# Reshaping a minibinder against NrdR

The surface this binder covered was a patchwork of strands and loops, where exposed hydrophobic side chains lay among charged ones and open stretches of backbone offered hydrogen bonds. It belonged to the transcriptional repressor NrdR from Syntrophus, and the sequence used may be a single domain of that protein.

Target sequence: MSSAGDLIDAYCLRCKLTLSHVVLFEVRGIIQKVKCRTCGAEHKYRGTKPERQPGVAPLKRTGARDRATPPSASKPEKVKPVLKEWTQKSGDLKDEGELRIYSLQESYSRGDVIRHPSFGIGFVEKIISETRMDVLFQDALRRMAMNIKAP

The starting minibinder had 93 residues and met the target with two strands, two helices and several loops.

Starting sequence: QNAYNGLIPYGYKLMLRDENGEMFNVAIPENPGIMSAIELRILIYLMRLQIRRTEREIADLPEEDEEMREDLEEILGLYRIVLRELREALAQQ

The two are predicted to dock like this:
């Protein structure tokens, strides 16, 4: 579901609350480390099970049905445009000869098309600096490294 | 669609930081031996930076933060496993 760089609700060990976190590290799809967006603390992932206080359960019942798939409205903004744009661009590809295999040491320009071993086909949308770029993948726009010199 | 989302199984996905602390996405295949030697050397360097940063975070914790210390030490152990696997893959080049 959520991957490194994505947002996820988790228990913050420092704040002692369930809050939004950024995923920092996962092993074989299992989230290990997160960063609290409120206090910045980095710690192990703990789900949103601070524990069902009985007093809360009745509240859940009042909106639970649409609660489970609540107003997807809370998120209709960016997710869909990313998928739509990616689908259009991937459909415009003429052949695979246009793809470059992504590598940390290579430099890229806006408009390049890359293949990432884990994220799939990506379209370089913006050059942030000599070593960072934004790449549009099927699932997200991701900040990627490039032009990194081997030490 | 199976070609681009499942082409190469990954073992680790993480946010790493460069020397300036700027984060970016990294994914490491389950078999890092398919990566080039240059790429492996870069990742080994970045993992060492991450390990040193984590060691510093642990050293800076107040003594009473036992739960946070335990978390970070467990995570540090996982980072060291990643580093070891990258080094082993490079040695097989």
């Amino acid at each position: 579901m959520s991957s490194a760089g994505d947002l996820i609700d988790a228990y913050c060990l420092r704040c002692k609350l369930t809050l939004s976190h950024v995923v920092l590290f996962e092993v074989r799809g299992i989230i290990q480390k997160v960063k609290c967006r409120t206090c910045g603390a980095e710690h192990k992932y703990r789900g949103t099970k601070p524990e069902r206080q009985p007093g809360v359960a009745p509240l859940k019942r009042t909106g639970a049905r649409d609660r489970a798939t609540p107003p997807s409205a809370s998120k209709p903004e960016k997710v869909k445009p990313v998928l739509k744009e990616w689908t259009q661009k991937s459909g415009d590809l003429k052949d695979e000869g246009e793809l470059r295999i992504y590598s940390l040491q290579e430099s890229y320009s806006r408009g390049d098309v890359i293949r990432h071993p884990s994220f799939g086909i990506g379209f370089v949308e913006k050059i942030i600096s000599e070593t960072r770029m934004d790449v549009l993948f099927q699932d997200a726009l991701r900040r990627m490294a490039m032009n990194i010199k081997a030490p | 669609q199976n070609a681009y989302n499942g082409l190469i199984p990954y073992g680790y996905k993480l946010m790493l930081r460069d020397e300036n602390g700027e984060m970016f996405n990294v994914a490491i295949p389950e078999n890092p031996g398919i990566m080039s030697a240059i790429e492996l050397r870069i990742l080994i360097y970045l993992m060492r930076l991450q390990i040193r940063r984590t060691e510093r975070e642990i050293a800076d914790l107040p003594e009473e933060d036992e739960e946070m210390r335990e978390d970070l030490e467990e995570i540090l152990g996982l980072y060291r496993i990643v580093l070891r696997e990258l080094r082993e893959a490079l040695a097989q080049q």

Every structure and binding outcome described here was computed, and none was measured. Each trial altered the template, meaning the best design up to that point.

## Trial 1: L14F

The L14F form was predicted to perform on a par with the template. Leu14, in the binder's first strand, rested against target Phe25, and phenylalanine did the same. Either hydrophobic side chain seemed adequate, and leucine stayed.

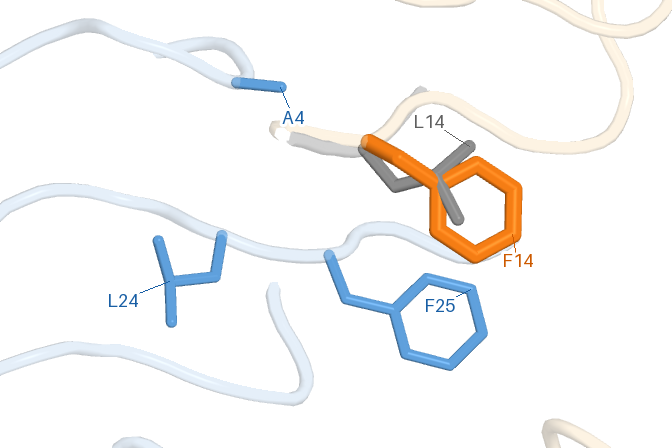
L14F beside target Ala4, Leu24 and Phe25, with the old side chain in gray, the new one in orange and target residues in blue. Dashes in these pictures mark polar contacts in a single prediction; the text counts only contacts that most of the models share.

## Trial 2: E39M and E74D

E39M with E74D made no real difference to predicted binding. In the first helix, Met39 lay against target Ser103 and Leu104, which glutamate had only grazed. In the second, Asp74 kept the salt bridge to target Lys44 but no longer packed against it. Neither change was kept.

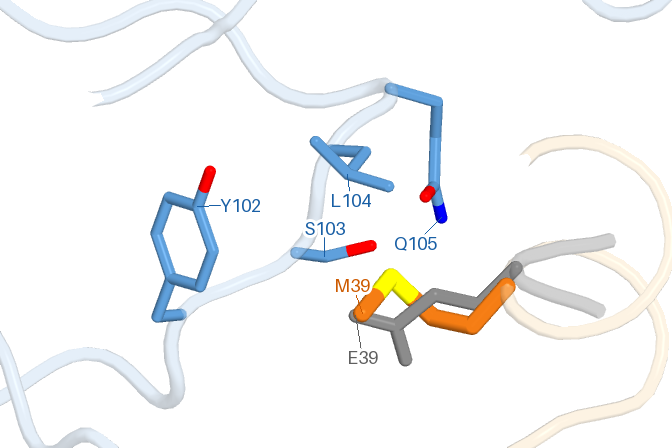
E39M beside target Tyr102, Ser103, Leu104 and Gln105.

## Trial 3: N25A and L61V

The predictions placed N25A with L61V level with the template, which stood. In the second strand, Ala25 gave up asparagine's hydrogen bond and packing with target Arg142 but kept the backbone pairing with target Arg143, perhaps the more important contact. Binder loop position 61 lost a faint touch on target Arg14.

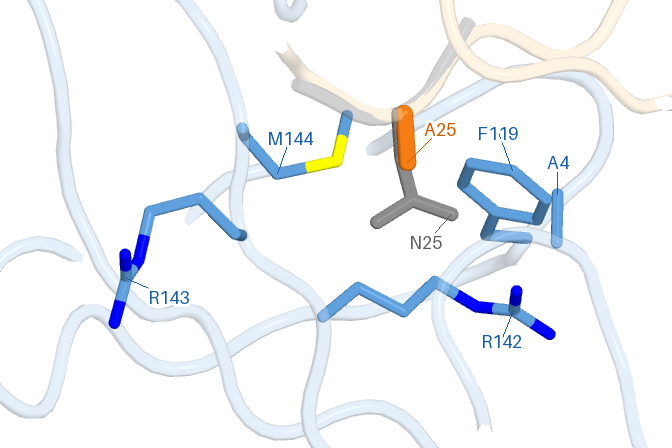
N25A among target Phe119, Arg142 and Arg143.

## Trial 4: F24W and Y79L

With F24W and Y79L present, the binder's modelled grip held steady. Phe24, in the second strand, had contacted target Met144 and Ala145. Tryptophan kept Ala145 and reached target Thr131, Arg132 and Ile148. In the second helix, Leu79 still met target Phe25 but lacked tyrosine's hydrogen bond to target Lys33. The backbone bond to target Arg143 also disappeared, so gains and losses may have cancelled. The pair was set aside.

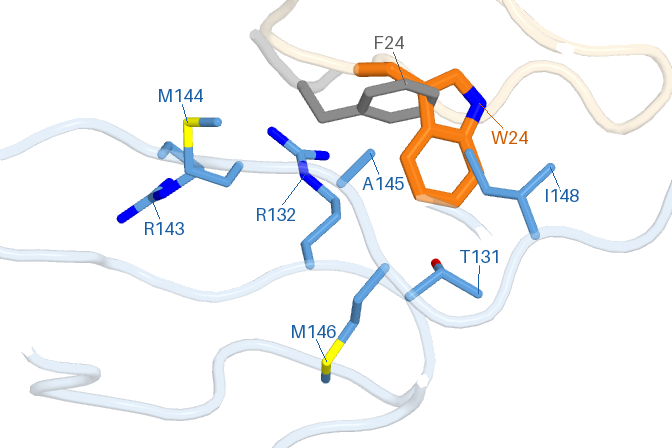
F24W among target Thr131, Arg132, Met144, Ala145 and Ile148.

## Trial 5: E30S and L72M

As for E30S with L72M, computed binding was essentially unaffected, and the template remained. The binder's loop lost a glancing contact with target Arg28, while Met72 in the second helix only brushed the target, much as leucine had. Both positions appeared peripheral.

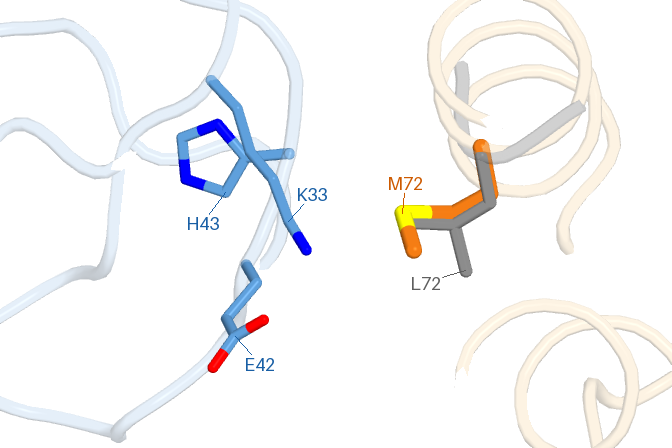
L72M near target Lys33, Glu42 and His43.

## Trial 6: M15L and E67L

The form carrying M15L and E67L was predicted to match the template and was not adopted. In the first strand, Leu15 lost methionine's contact with target Ala4 but kept Gly5 and Leu24, including the backbone bond to the latter. In the second helix, Leu67 leaned on target Leu13 just as glutamate had.

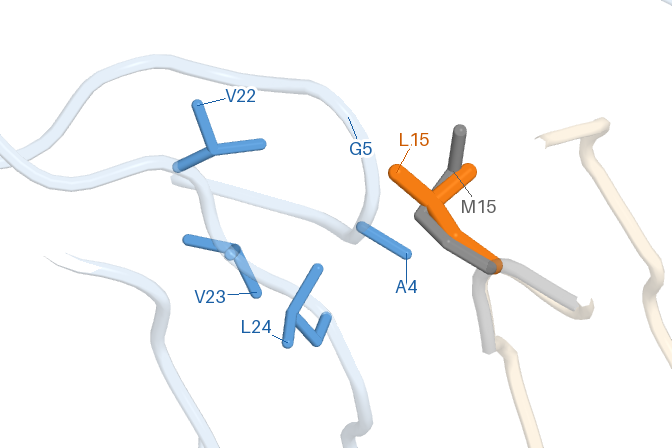
M15L beside target Ala4, Gly5 and Leu24.

## Trial 7: Y45W and E74Q

Y45W with E74Q brought no appreciable shift in modelled binding. Trp45, in the first helix, sat against target Pro151 like the tyrosine before it. Binder Gln74 replaced the salt bridge to target Lys44 with a hydrogen bond, suggesting that a neutral polar partner could suffice. The template stayed.

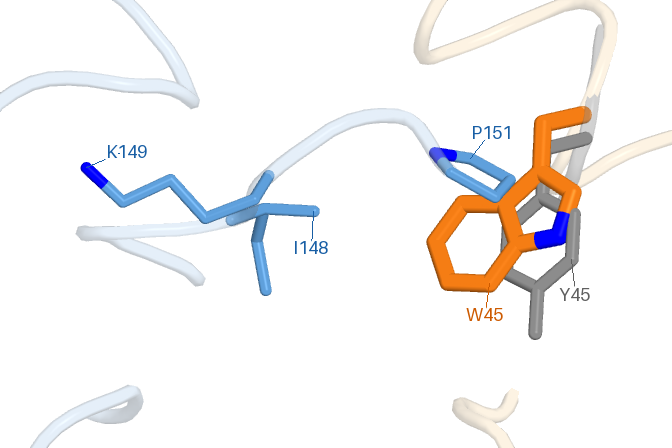
Y45W near target Ile148, Lys149 and Pro151.

## Trial 8: A3S and Y45E

A3S with Y45E came out level with the template in the predictions. Binder loop position 3 lost a marginal contact with target Arg115, and Glu45 only skimmed target Pro151. Tyrosine's packing there looked dispensable, though neither change was carried forward.

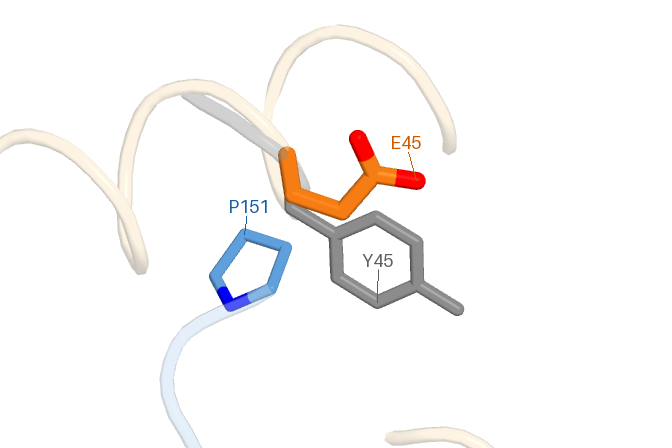
Y45E near target Pro151.

## Trial 9: E39D

With E39D in place, the binder's hold was predicted to tighten. Glu39, in the first helix, had hardly touched target Tyr102, Ser103 and Leu104. Aspartate packed against the last two and formed hydrogen bonds to Ser103 and the backbone of Leu104.

The charge was the same, so the likely explanation was geometry: a side chain one carbon shorter put the carboxylate where the target's loop could donate hydrogen bonds. Methionine had supplied packing without those bonds, and its trial had shown no gain. E39D entered the template.

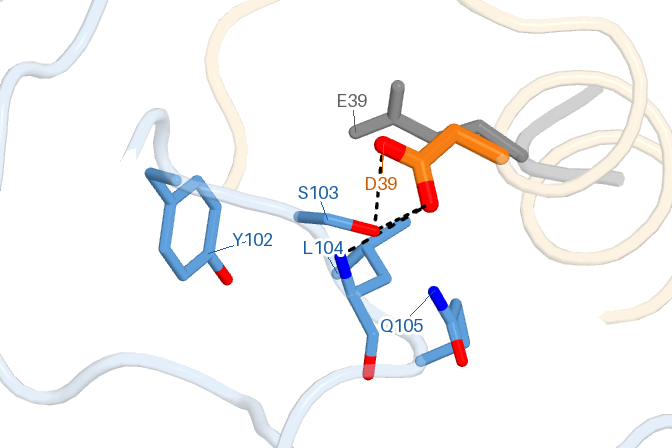
E39D beside target Tyr102, Ser103, Leu104 and Gln105.

## Trial 10: L43E

L43E left predicted binding about where it was and was not kept. Glutamate in the first helix still lay against target Leu104, presumably through its carbon stem. Elsewhere, binder Asp39 stopped packing against that leucine, and target Arg132 switched salt-bridge partners from binder Glu22 to Asp18.

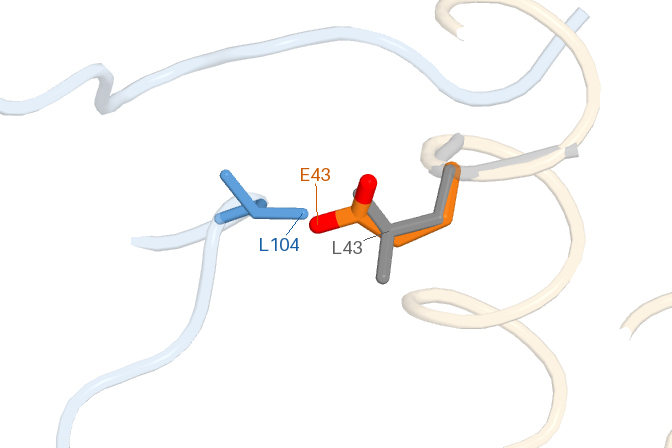
L43E beside target Leu104.

## Trial 11: N20D and E57Q

The form with N20D and E57Q was predicted to outperform the template. Glu57, in the first helix, had held its negative charge close to target Glu42. Glutamine, similar in size but neutral, turned that encounter into a hydrogen bond.

Binder loop position 20 had no steady target contact before or after, but its neighbours rearranged. Asp18 gained a salt bridge to target Arg132, while Glu22 moved its own bridge from Arg132 to target Arg143 and gained a backbone hydrogen bond to Arg132. Binder Arg17 lost its bridge to target Glu42.

Relief of repulsion was a plausible cause, although the loop could also have contributed and neither change was tested alone. Both joined E39D in the template.

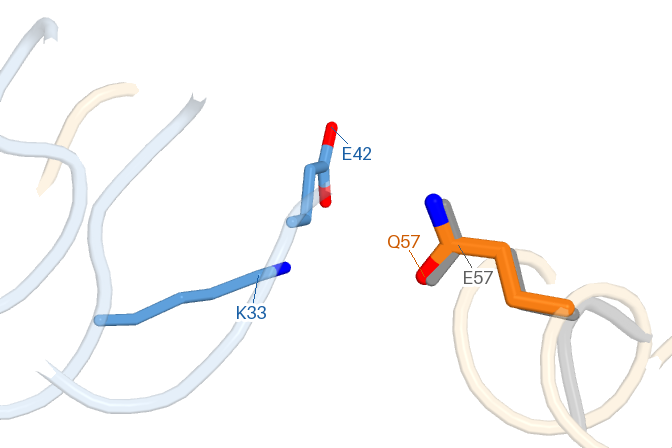
E57Q near target Lys33 and Glu42.

## Trial 12: L14K and G21Y

L14K with G21Y produced a large drop in predicted binding. Binder Lys14 lost leucine's contact with target Phe25, and loop residue Tyr21 lost glycine's slight touch on target Arg132. The whole binder shifted, making some new contacts but shedding backbone hydrogen bonds from its Gly6, Ile8 and Gly11 to target Arg115, Pro117 and Arg28, respectively.

Since phenylalanine had been tolerated at position 14, a charge may have been unwelcome at this hydrophobic spot. Replacing a flexible glycine could also have distorted the loop. Both changes were discarded.

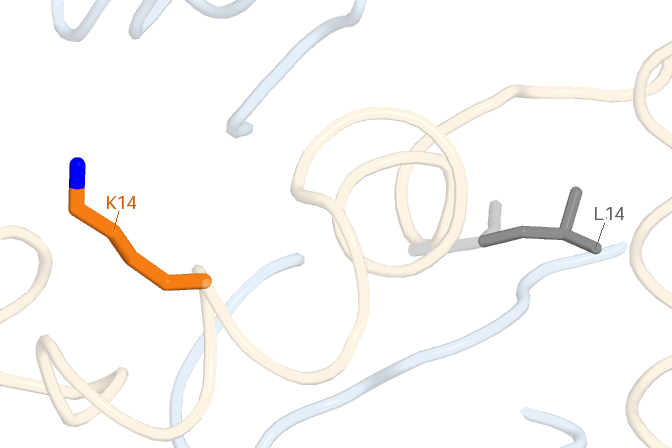
L14K with the old binder laid onto the new pose, where no target residue was close enough to draw.

## Trial 13: K13I and I75W

The predictions put K13I with I75W below the template. In the first strand, Ile13 kept the backbone pairing with target Glu26 and removed a positive charge near target Arg142, but traded contact with target Phe119 for Ala4. In the second helix, Trp75 retained target Lys33 and Lys44, added Glu42 and His43, and hydrogen-bonded to the backbone of target Gln32.

Meanwhile, binder Gly6, Asn25 and Met68 lost contacts with target Arg115, Phe119 and Arg14, respectively. Tryptophan's bulk or the weaker coverage of Phe119 might have been responsible. The pair was dropped.

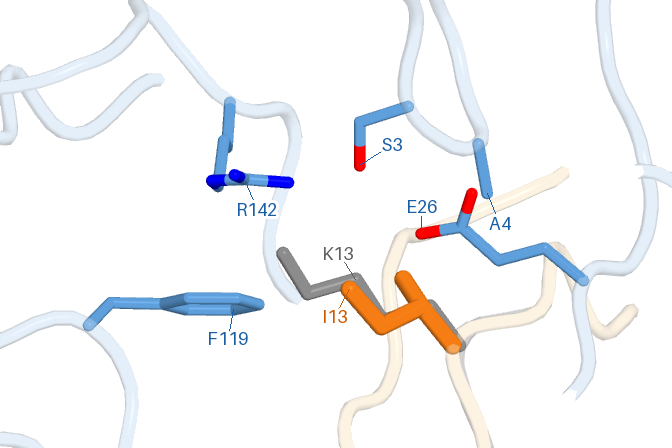
K13I among target Ala4, Glu26, Phe119 and Arg142.

## Trial 14: L7Y and D39S

Once L7Y and D39S were present, the modelled hold loosened greatly. Binder Ser39 merely grazed target Ser103, with both of aspartate's hydrogen bonds gone. Binder loop residue Leu7 had brushed the target from His116 to Gly120, whereas tyrosine found no stable contact, and the neighbouring backbone bonds to target Arg115 and Pro117 vanished.

The result fitted a role for Asp39, but the disturbed loop may have shared the blame. The template was retained.

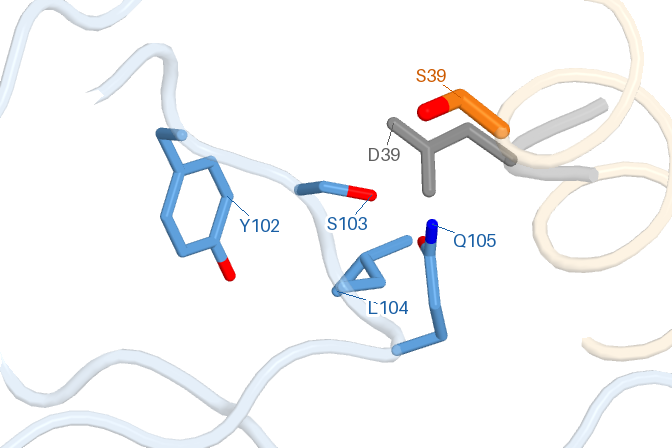
D39S beside target Tyr102, Ser103, Leu104 and Gln105.

## Trial 15: K13M

In the case of K13M, computed binding was about the same, so lysine stayed. Binder Met13 kept target Glu26 and Phe119 and added Ala4, and removing the charge near target Arg142 brought no evident benefit. Binder Asn25 again lost target Phe119, so that loss alone seemed unlikely to explain trial 13.

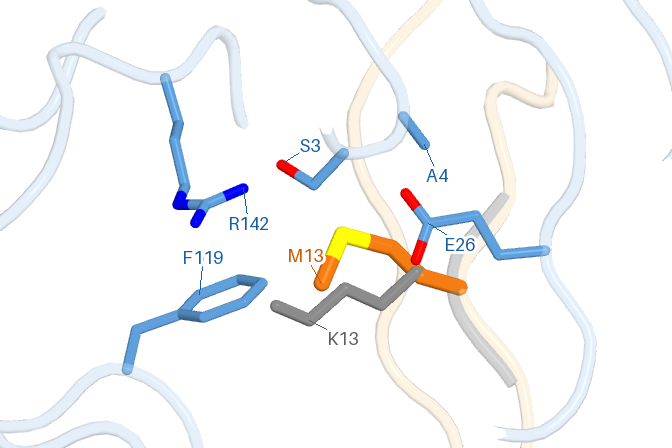
K13M among target Ala4, Glu26, Phe119 and Arg142.

## The resulting design: N20D, E39D and E57Q

The best design came from trial 11 and was predicted to bind far better than the starting one.

Final sequence: QNAYNGLIPYGYKLMLRDEDGEMFNVAIPENPGIMSAIDLRILIYLMRLQIRRTERQIADLPEEDEEMREDLEEILGLYRIVLRELREALAQQ

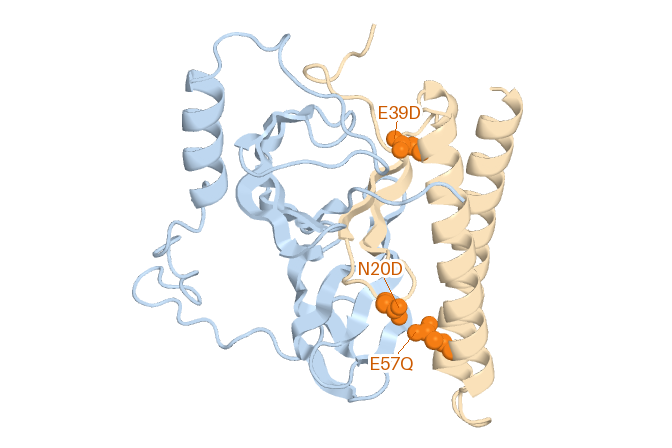
The whole final complex, with the target in pale blue, the binder in pale orange and the side chains changed by N20D, E39D and E57Q as orange spheres.

## What this target wants from a binder

The predictions favored an interface built on backbone pairing, with binder positions 11, 13 and 15 bonded to target Arg28, Glu26 and Leu24, position 8 to target Pro117, and position 25 to target Arg143. Hydrophobic and aromatic side chains completed it: binder Tyr12, Leu14, Leu78, Tyr79 and Val82 gathered around target Phe25, while binder Ile42 and Leu43 covered target Leu104.

The clearest preference was for aspartate at binder position 39, hydrogen-bonded to target Ser103 and Leu104. Neutral Gln57 opposite target Glu42 was favored in combination with binder Asp20. Binder positions 43, 45 and 74 accepted other side chains with little effect, and larger aromatics brought no gain in the combinations tried.

The predictions disfavored designs that uncovered target Phe25, gave up the Asp39 hydrogen bonds or broke the backbone contacts of the binder's early loop. Each warning came from paired changes, so the cautious course is to keep binder position 14 hydrophobic and 39 an aspartate, and to avoid extra bulk at 7, 21 and 75 as well as isoleucine at 13.